Substitutions in a nanobody against toxin HicA

The target, toxin HicA: MRLPSLKPKNVVVILKKAGFVEMRQSGSHLTLTNKAKKKVTVVPLHGKEIKRGLFMAIVKQSGLTTKEFIKLI

The starting nanobody, numbered sequentially along the chain: QVQLQESGGGLVQAGGSLRLSCAASGRTFSIDVVGWFRQAPGKEREFVAAVDWESGDAYNADSVKGRFTISRDNAKNTVSLQMNSLKPEDTAVYYCAALALDRSTDSPSIYWGQGTQVTVSS

Modelled complex:
């Protein structure tokens, strides 16, 4: 079974499961914060699929590892 | 495309052990992380364990810490879940899932296996 490639909406949902809340949106960029972890990350909302480099940057900026990310899918 | 196939499920008495295996196949991917999940009847899917493909570093859910061990074999593209000290509440369909990069599109995707039944009798 295969899911489609990750889109910005999917990444935002998973970040919210990790305790992030939306802080503000500037144009097509959504800023999310997790005050308990003292982390901020930004997800560009435009586009179809998130490329590997951008995905890894978003996850790193959030303070999650990919293992922590996968547990929330 | 990544294809995942679980094996090793079955019926076991409480206190017993099982070893699940997840074989990954496909040619245009690189695996980042593989995880195991389980779903019992009437319950939501629950995370069990995950392993980072490159480093072999593992992360287990609290409910299985000390009892389950996840490991991977890069050469065979397989991940195993060793389940010890099994309890009736471990009864579920177990699924493996992979976060993998499709090399042709440079985009990450999540892939799921079909599941394997584990039943623990008292």
């Amino acid at each position: 079974m295969r899911l489609p490639s990750l889109k910005p909406k999917n990444v935002v949902v998973i970040l919210k499961k990790a305790g992030f809340v939306e802080m503000r949106q500037s144009g097509s960029h959504l800023t999310l914060t997790n005050k308990a972890k003292k982390k901020v990350t930004v997800v560009p909302l435009h586009g179809k699929e998130i490329k590997r480099g951008l995905f890894m940057a978003i996850v790193k900026q959030s303070g999650l590892t990919t293992k922590e990310f996968i547990k929330l899918i | 495309q990544v294809q995942l196939q679980e094996s090793g499920g079955g019926l076991v008495q409480a206190g017993g052990s099982l070893r699940l295996s997840c074989a990954a196949s496909g040619r245009t991917f690189s695996i980042d992380v593989v995880g195991w999940f389980r779903q019992a009847p009437g319950k939501e899917r629950e995370f069990v364990a995950a392993v980072d493909w490159e480093s072999g570093d593992a992360y287990n859910a609290d409910s299985v810490k000390g009892r389950f061990t996840i490991s991977r074999d890069n050469a065979k593209n397989t991940v195993s879940l060793q389940m010890n000290s099994l309890k009736p509440e471990d009864t579920a369909v177990y699924y493996c899932a992979a976060l993998a990069l499709d090399r042709s599109t440079d985009s990450p995707s999540i892939y799921w296996g079909q599941g394997t039944q584990v039943t623990v009798s008292s």

All structures and binding changes described here were predicted by computer, not measured in the lab.

The first candidate changed Asp52 to Glu in CDR2 and Ser107 to Tyr in CDR3. Neither old residue had reliable contacts, since the starting nanobody could not be placed with confidence. Predicted binding was stronger, and this became the template. Glu52 formed a salt bridge with target Lys67 and a hydrogen bond to target Thr66, while Tyr107 lay against the target's Glu49, Ile50 and Lys51 loop. Longer reach may have helped at either position.

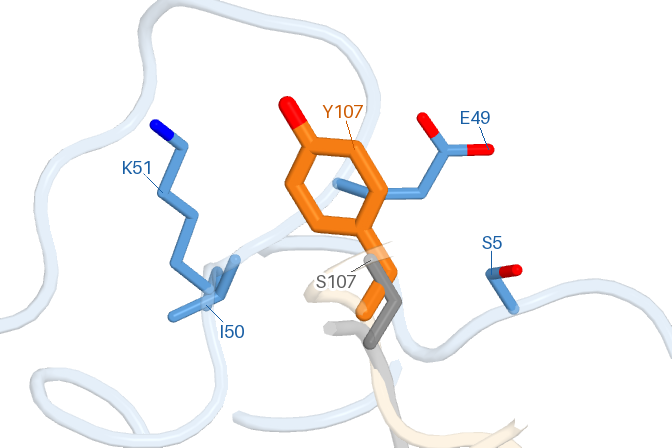
Ser107 to Tyr beside target Glu49, Ile50 and Lys51, with the old side chain gray, the new one orange and target residues blue. The close-ups each come from a single predicted structure, whose polar contacts are dashed; some don't hold up in repeat predictions, and the text doesn't count them.

Asp32 to Asn in CDR1 came next, with Tyr107 to His. Asp32 had paired with target Arg52 and touched Met56; Tyr107 had covered the loop. The modelled interaction got weaker. Neutral Asn32 lost the salt bridge, and the smaller His107 missed target Ile50. Either loss could have mattered.

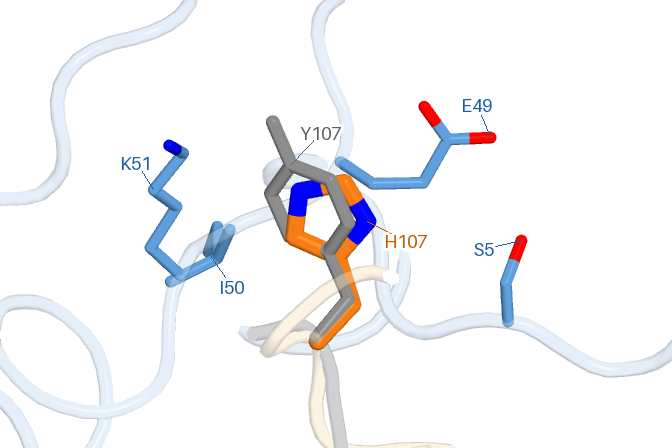
Tyr107 to His near target Glu49, Ile50 and Lys51.

Another candidate combined Asp32 to Phe with Asp106 to Gly in CDR3. Asp106 had rested on target Lys51 and made a backbone hydrogen bond with target Arg52. Predicted binding weakened. Phe32 touched that arginine without a salt bridge, and Gly106 kept the backbone bond but lost the lysine, perhaps also loosening CDR3.

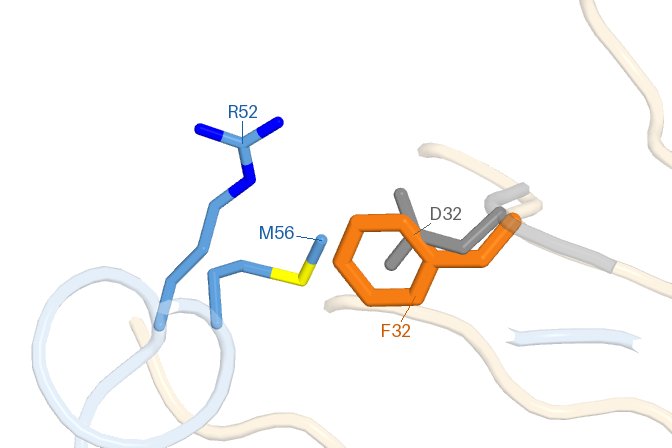
Asp32 to Phe near target Arg52 and Met56.

Ala50 to Asp, at a CDR2 position touching target Lys67, was paired with Tyr107 to His. The modelled interaction became far weaker, with no dependable placement left. His107 had not abolished the pose earlier, so suspicion fell on Asp50, whose charge may have been costly to bury.

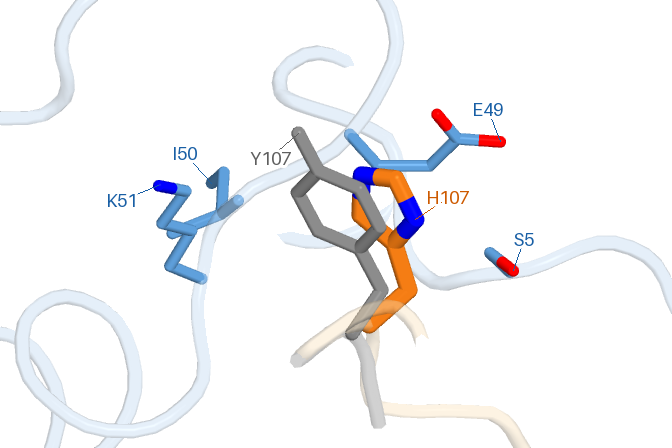
Tyr107 to His, overlaid on the template's pose, near target Glu49, Ile50 and Lys51.

Pro108 to Val altered a CDR3 residue nestled against target Leu6, Lys51, Arg52 and Phe55. Predicted binding grew stronger, making this the template. The pose shifted: Val108 kept all but the lysine and gained a backbone hydrogen bond with target Ile50, while the nanobody's framework reached target Leu3 and Pro4. Unlike proline, valine has a backbone NH to donate, a likely reason for the gain.

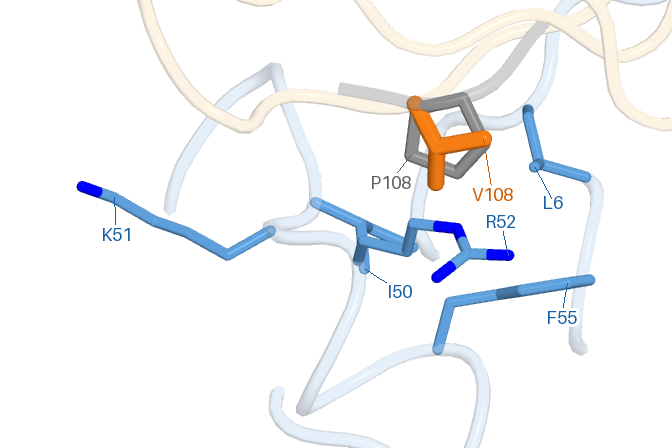
Pro108 to Val among target Leu6, Ile50, Lys51, Arg52 and Phe55.

Ser109 to Gly changed the neighboring residue, which only grazed target Ser5 and Leu6. The modelled interaction weakened. Gly109 was similarly peripheral, but the framework contacts with target Leu3 and Pro4 disappeared. Extra backbone flexibility was a possible cause.

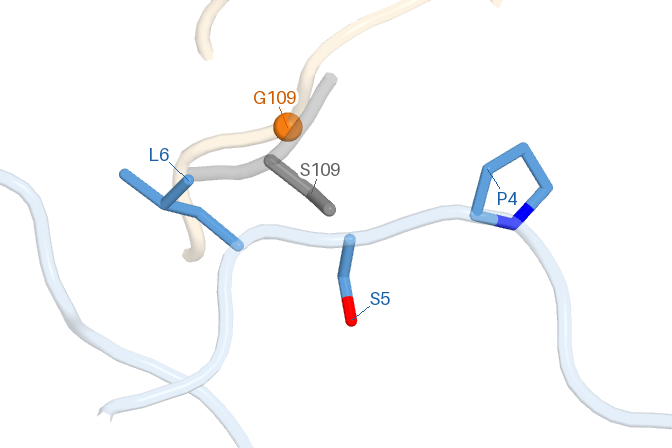
Ser109 to Gly near target Pro4, Ser5 and Leu6.

Tyr107 to Lys replaced the ring spanning target Glu49, Ile50 and Lys51. Predicted binding was far weaker. Lys107 touched only the glutamate, probably because a thin chain covered less surface and its positive charge suited the nearby target lysine poorly.

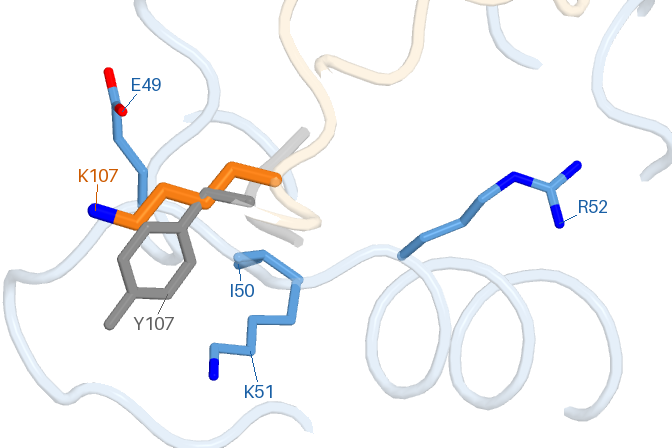
Tyr107 to Lys near target Glu49, Ile50, Lys51 and Arg52.

Ala50 to Leu, Thr105 to Gln and Ser109 to Arg were tried together. The old residues had only brushed the target, at Ile70, Lys51 and Ser5 with Leu6, respectively. The modelled interaction got much weaker. Leu50 met target Lys67, Ile70 and Lys71, Gln105 stayed marginal, and Arg109 formed a salt bridge with target Glu49. However, nanobody Tyr59 lost target Lys71, so the added bulk may have displaced existing packing.

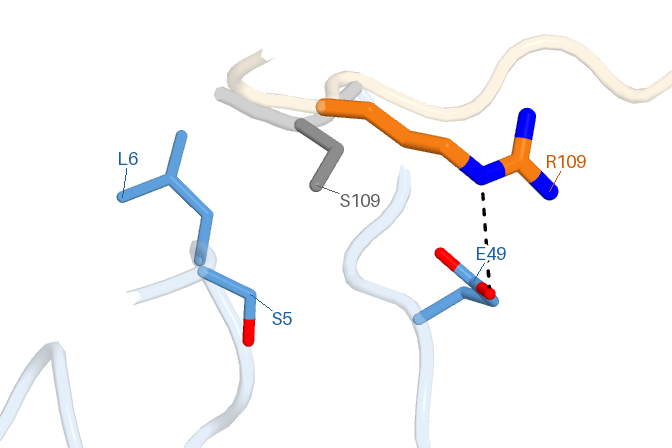
Ser109 to Arg near target Ser5, Leu6 and Glu49.

The next candidate carried Asp32 to Leu, Ser104 to Asp and Tyr107 to Ser. Asp32 had paired with target Arg52 and Tyr107 had covered the loop, while Ser104 had no lasting contact. Predicted binding came out weaker. In a shifted pose, Leu32 reached target Phe55, Asp104 remained free, and Ser107 hydrogen-bonded to target Glu49 but left Ile50 and Lys51. Losing the ring was a plausible cause.

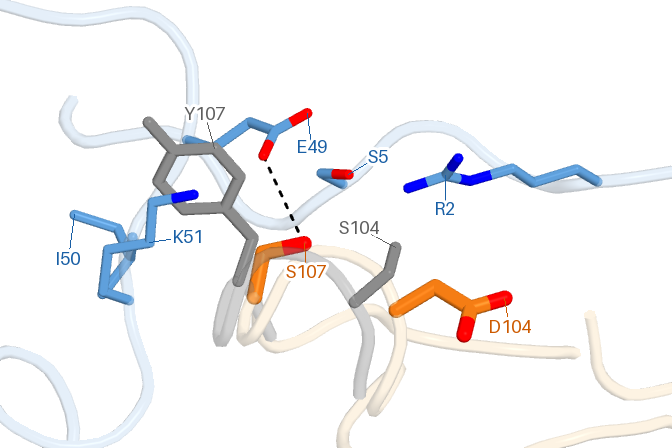
Tyr107 to Ser and Ser104 to Asp, with target Arg2, Ser5, Glu49, Ile50 and Lys51.

Ala58 to Thr changed a CDR2 residue with no steady hold on the target. Predicted binding was essentially unchanged, and the template stayed. Thr58 made no consistent contact either, which probably explained the tolerance.

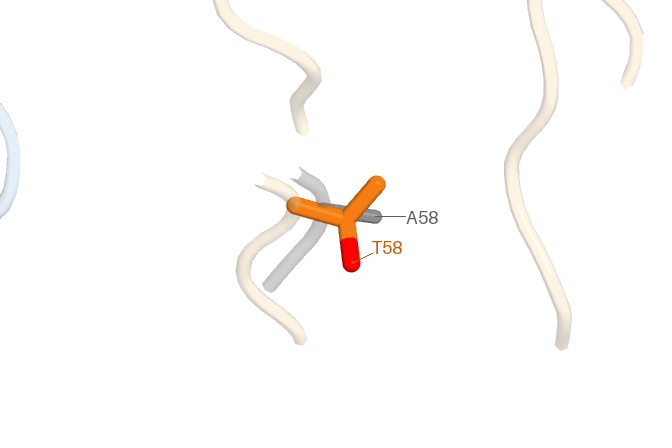
Ala58 to Thr, with no target residue close enough to show.

Leu101 to Gln, Thr105 to Glu and Tyr107 to Phe all fell in CDR3. Leu101 had leaned on target Arg52, Thr105 had grazed target Lys51, and Tyr107 had spanned the loop. The modelled interaction was weaker. Gln101 and Phe107 kept their predecessors' partners, while Glu105 had none and framework contacts rearranged. These differences did not single out a cause.

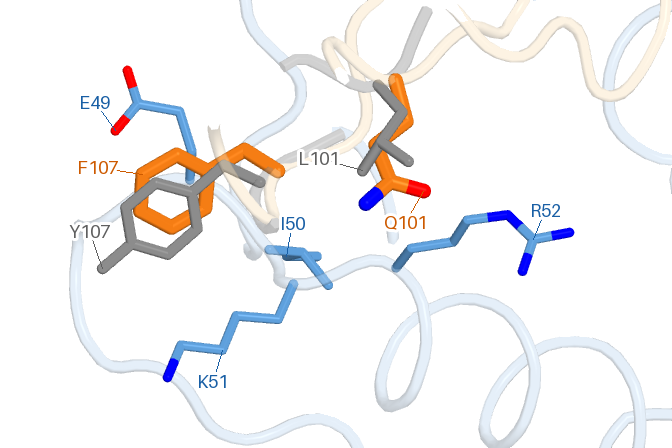
Tyr107 to Phe and Leu101 to Gln near target Glu49, Ile50, Lys51 and Arg52.

Tyr107 to Ser was then tested alone, removing the ring from the target loop. This weakened predicted binding. Ser107 again hydrogen-bonded to target Glu49 and missed Ile50 and Lys51, suggesting that a polar contact could not replace broad packing.

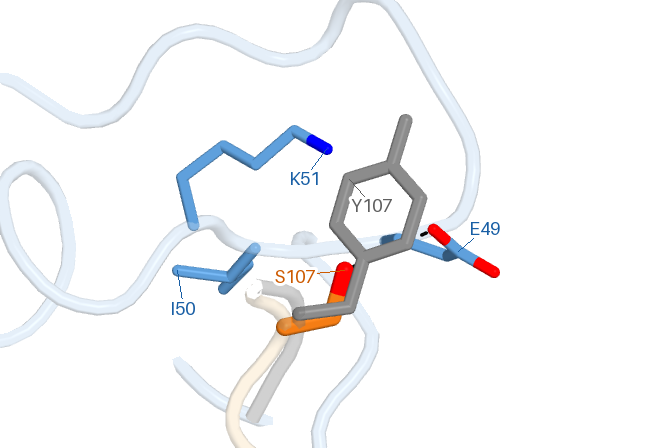
Ser107 in place of Tyr, beside target Glu49, Ile50 and Lys51.

Asp32 to Phe, also alone, replaced the salt-bridge partner of target Arg52. The modelled interaction stayed about as strong, and the template was retained. Phe32 found no steady partner, so the salt bridge appeared dispensable. That hinted that Gly106 had caused the earlier decline, although the template had since changed.

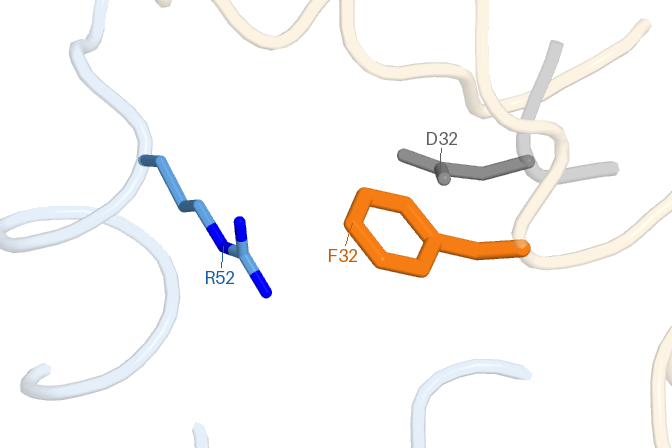
Asp32 to Phe beside target Arg52.

Tyr107 to Trp and Val108 to Ala changed adjacent residues, one covering the loop and the other touching target Leu6, Arg52 and Phe55. Predicted binding became far weaker. Trp107 kept the loop contacts, and Ala108 kept the backbone bond and target Phe55 but lost Leu6 and Arg52. Alanine may have been too small, though the bulkier tryptophan could also have contributed.

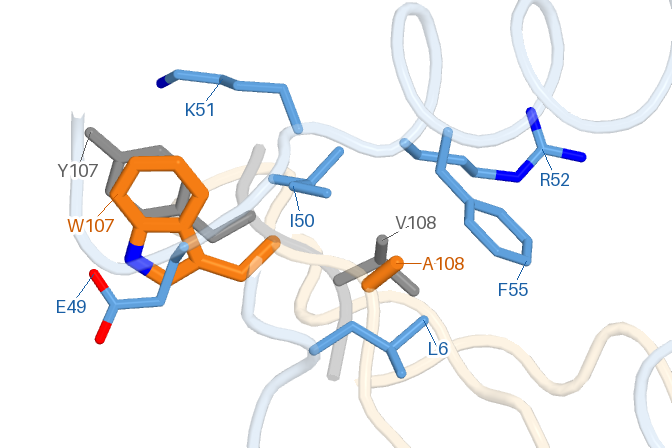
Val108 to Ala and Tyr107 to Trp among target Leu6, Glu49, Ile50, Lys51, Arg52 and Phe55.

Val33 to Ile in CDR1 was combined with Glu52 to Thr and Tyr107 to Lys. In this template, Val33 only skimmed target Ile70 and Glu52 only skimmed target Lys67, while Tyr107 lay along the loop. The modelled interaction got far weaker. Ile33 packed against target Thr66 and Ile70, Thr52 lost touch, and Lys107 formed a salt bridge with target Glu49. Lys107 alone had caused a large drop, so it could account for this one.

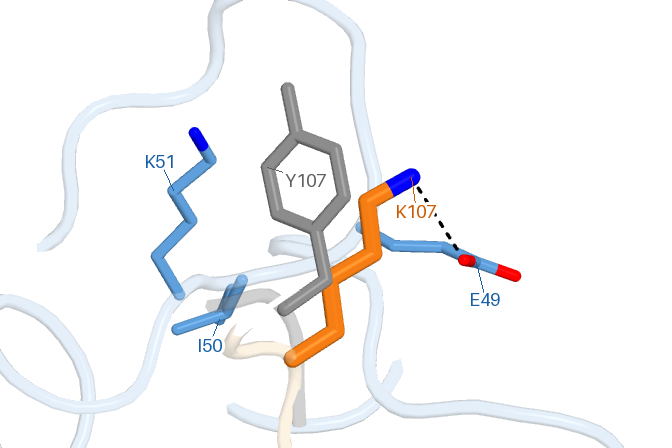
Tyr107 to Lys beside target Glu49, Ile50 and Lys51.

Another candidate joined Asp32 to Leu, Ala58 to Thr and Leu101 to Asn. Asp32 and Leu101 had both contacted target Arg52, and Ala58 had no steady partner. Predicted binding was stronger, and the candidate became the template. Leu32 packed against target Arg52 and Phe55, Asn101 hydrogen-bonded to that arginine, and Thr58 grazed target Lys67. The framework gave up target Leu3 and Pro4 but gained Lys71. Thr58 had been neutral alone, so the nonpolar and polar contacts around the arginine were the likelier source, though neither was isolated.

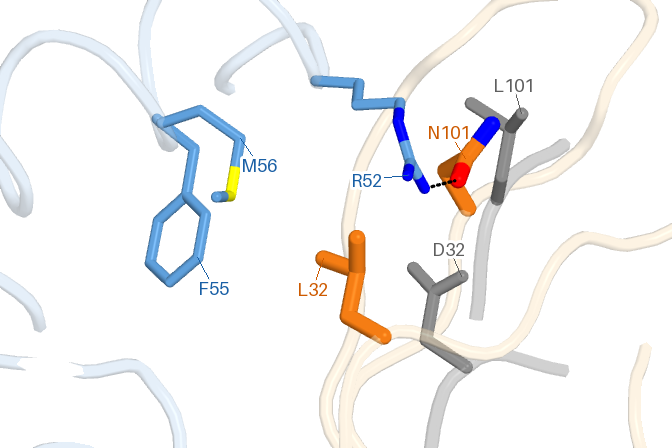
Asp32 to Leu and Leu101 to Asn near target Arg52, Phe55 and Met56.

This was the best design overall, with a confidently modelled interface and far stronger predicted binding than the start. It carried Leu32, Glu52, Thr58, Asn101, Tyr107 and Val108: QVQLQESGGGLVQAGGSLRLSCAASGRTFSILVVGWFRQAPGKEREFVAAVEWESGDTYNADSVKGRFTISRDNAKNTVSLQMNSLKPEDTAVYYCAALANDRSTDYVSIYWGQGTQVTVSS

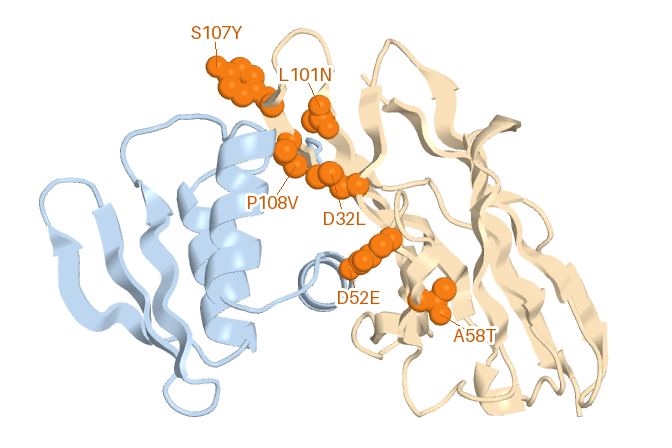
The final complex, with the target pale blue, the nanobody pale orange and the substituted side chains as orange spheres.

Against HicA, the predictions favor a CDR3 that runs along target residues 49 to 52, with backbone hydrogen bonds from Asp106 and Val108. They favor tyrosine at nanobody position 107 for broad packing, and a branched nonpolar residue at 108 against target Phe55. Target Arg52 appears well served by nonpolar Leu32 beside polar Asn101, without a salt bridge.

On the target helix spanning Thr66 to Lys71, the favored arrangement pairs nanobody Glu52 with target Thr66 and Lys67, and nanobody Tyr59 with target Lys71. The nanobody's Val33, Phe37 and Leu99 supply nonpolar packing around target Ile70, and its Ile110 and Trp112 cover target Ile73.

In the nanobody, the predictions argue against lysine or serine at 107, glycine at 109 and proline at 108. Less certainly, since these came only in combinations, they disfavor alanine at 108, glycine at 106, and charge or bulk at 50. New salt bridges to target Glu49 did not make up for lost packing.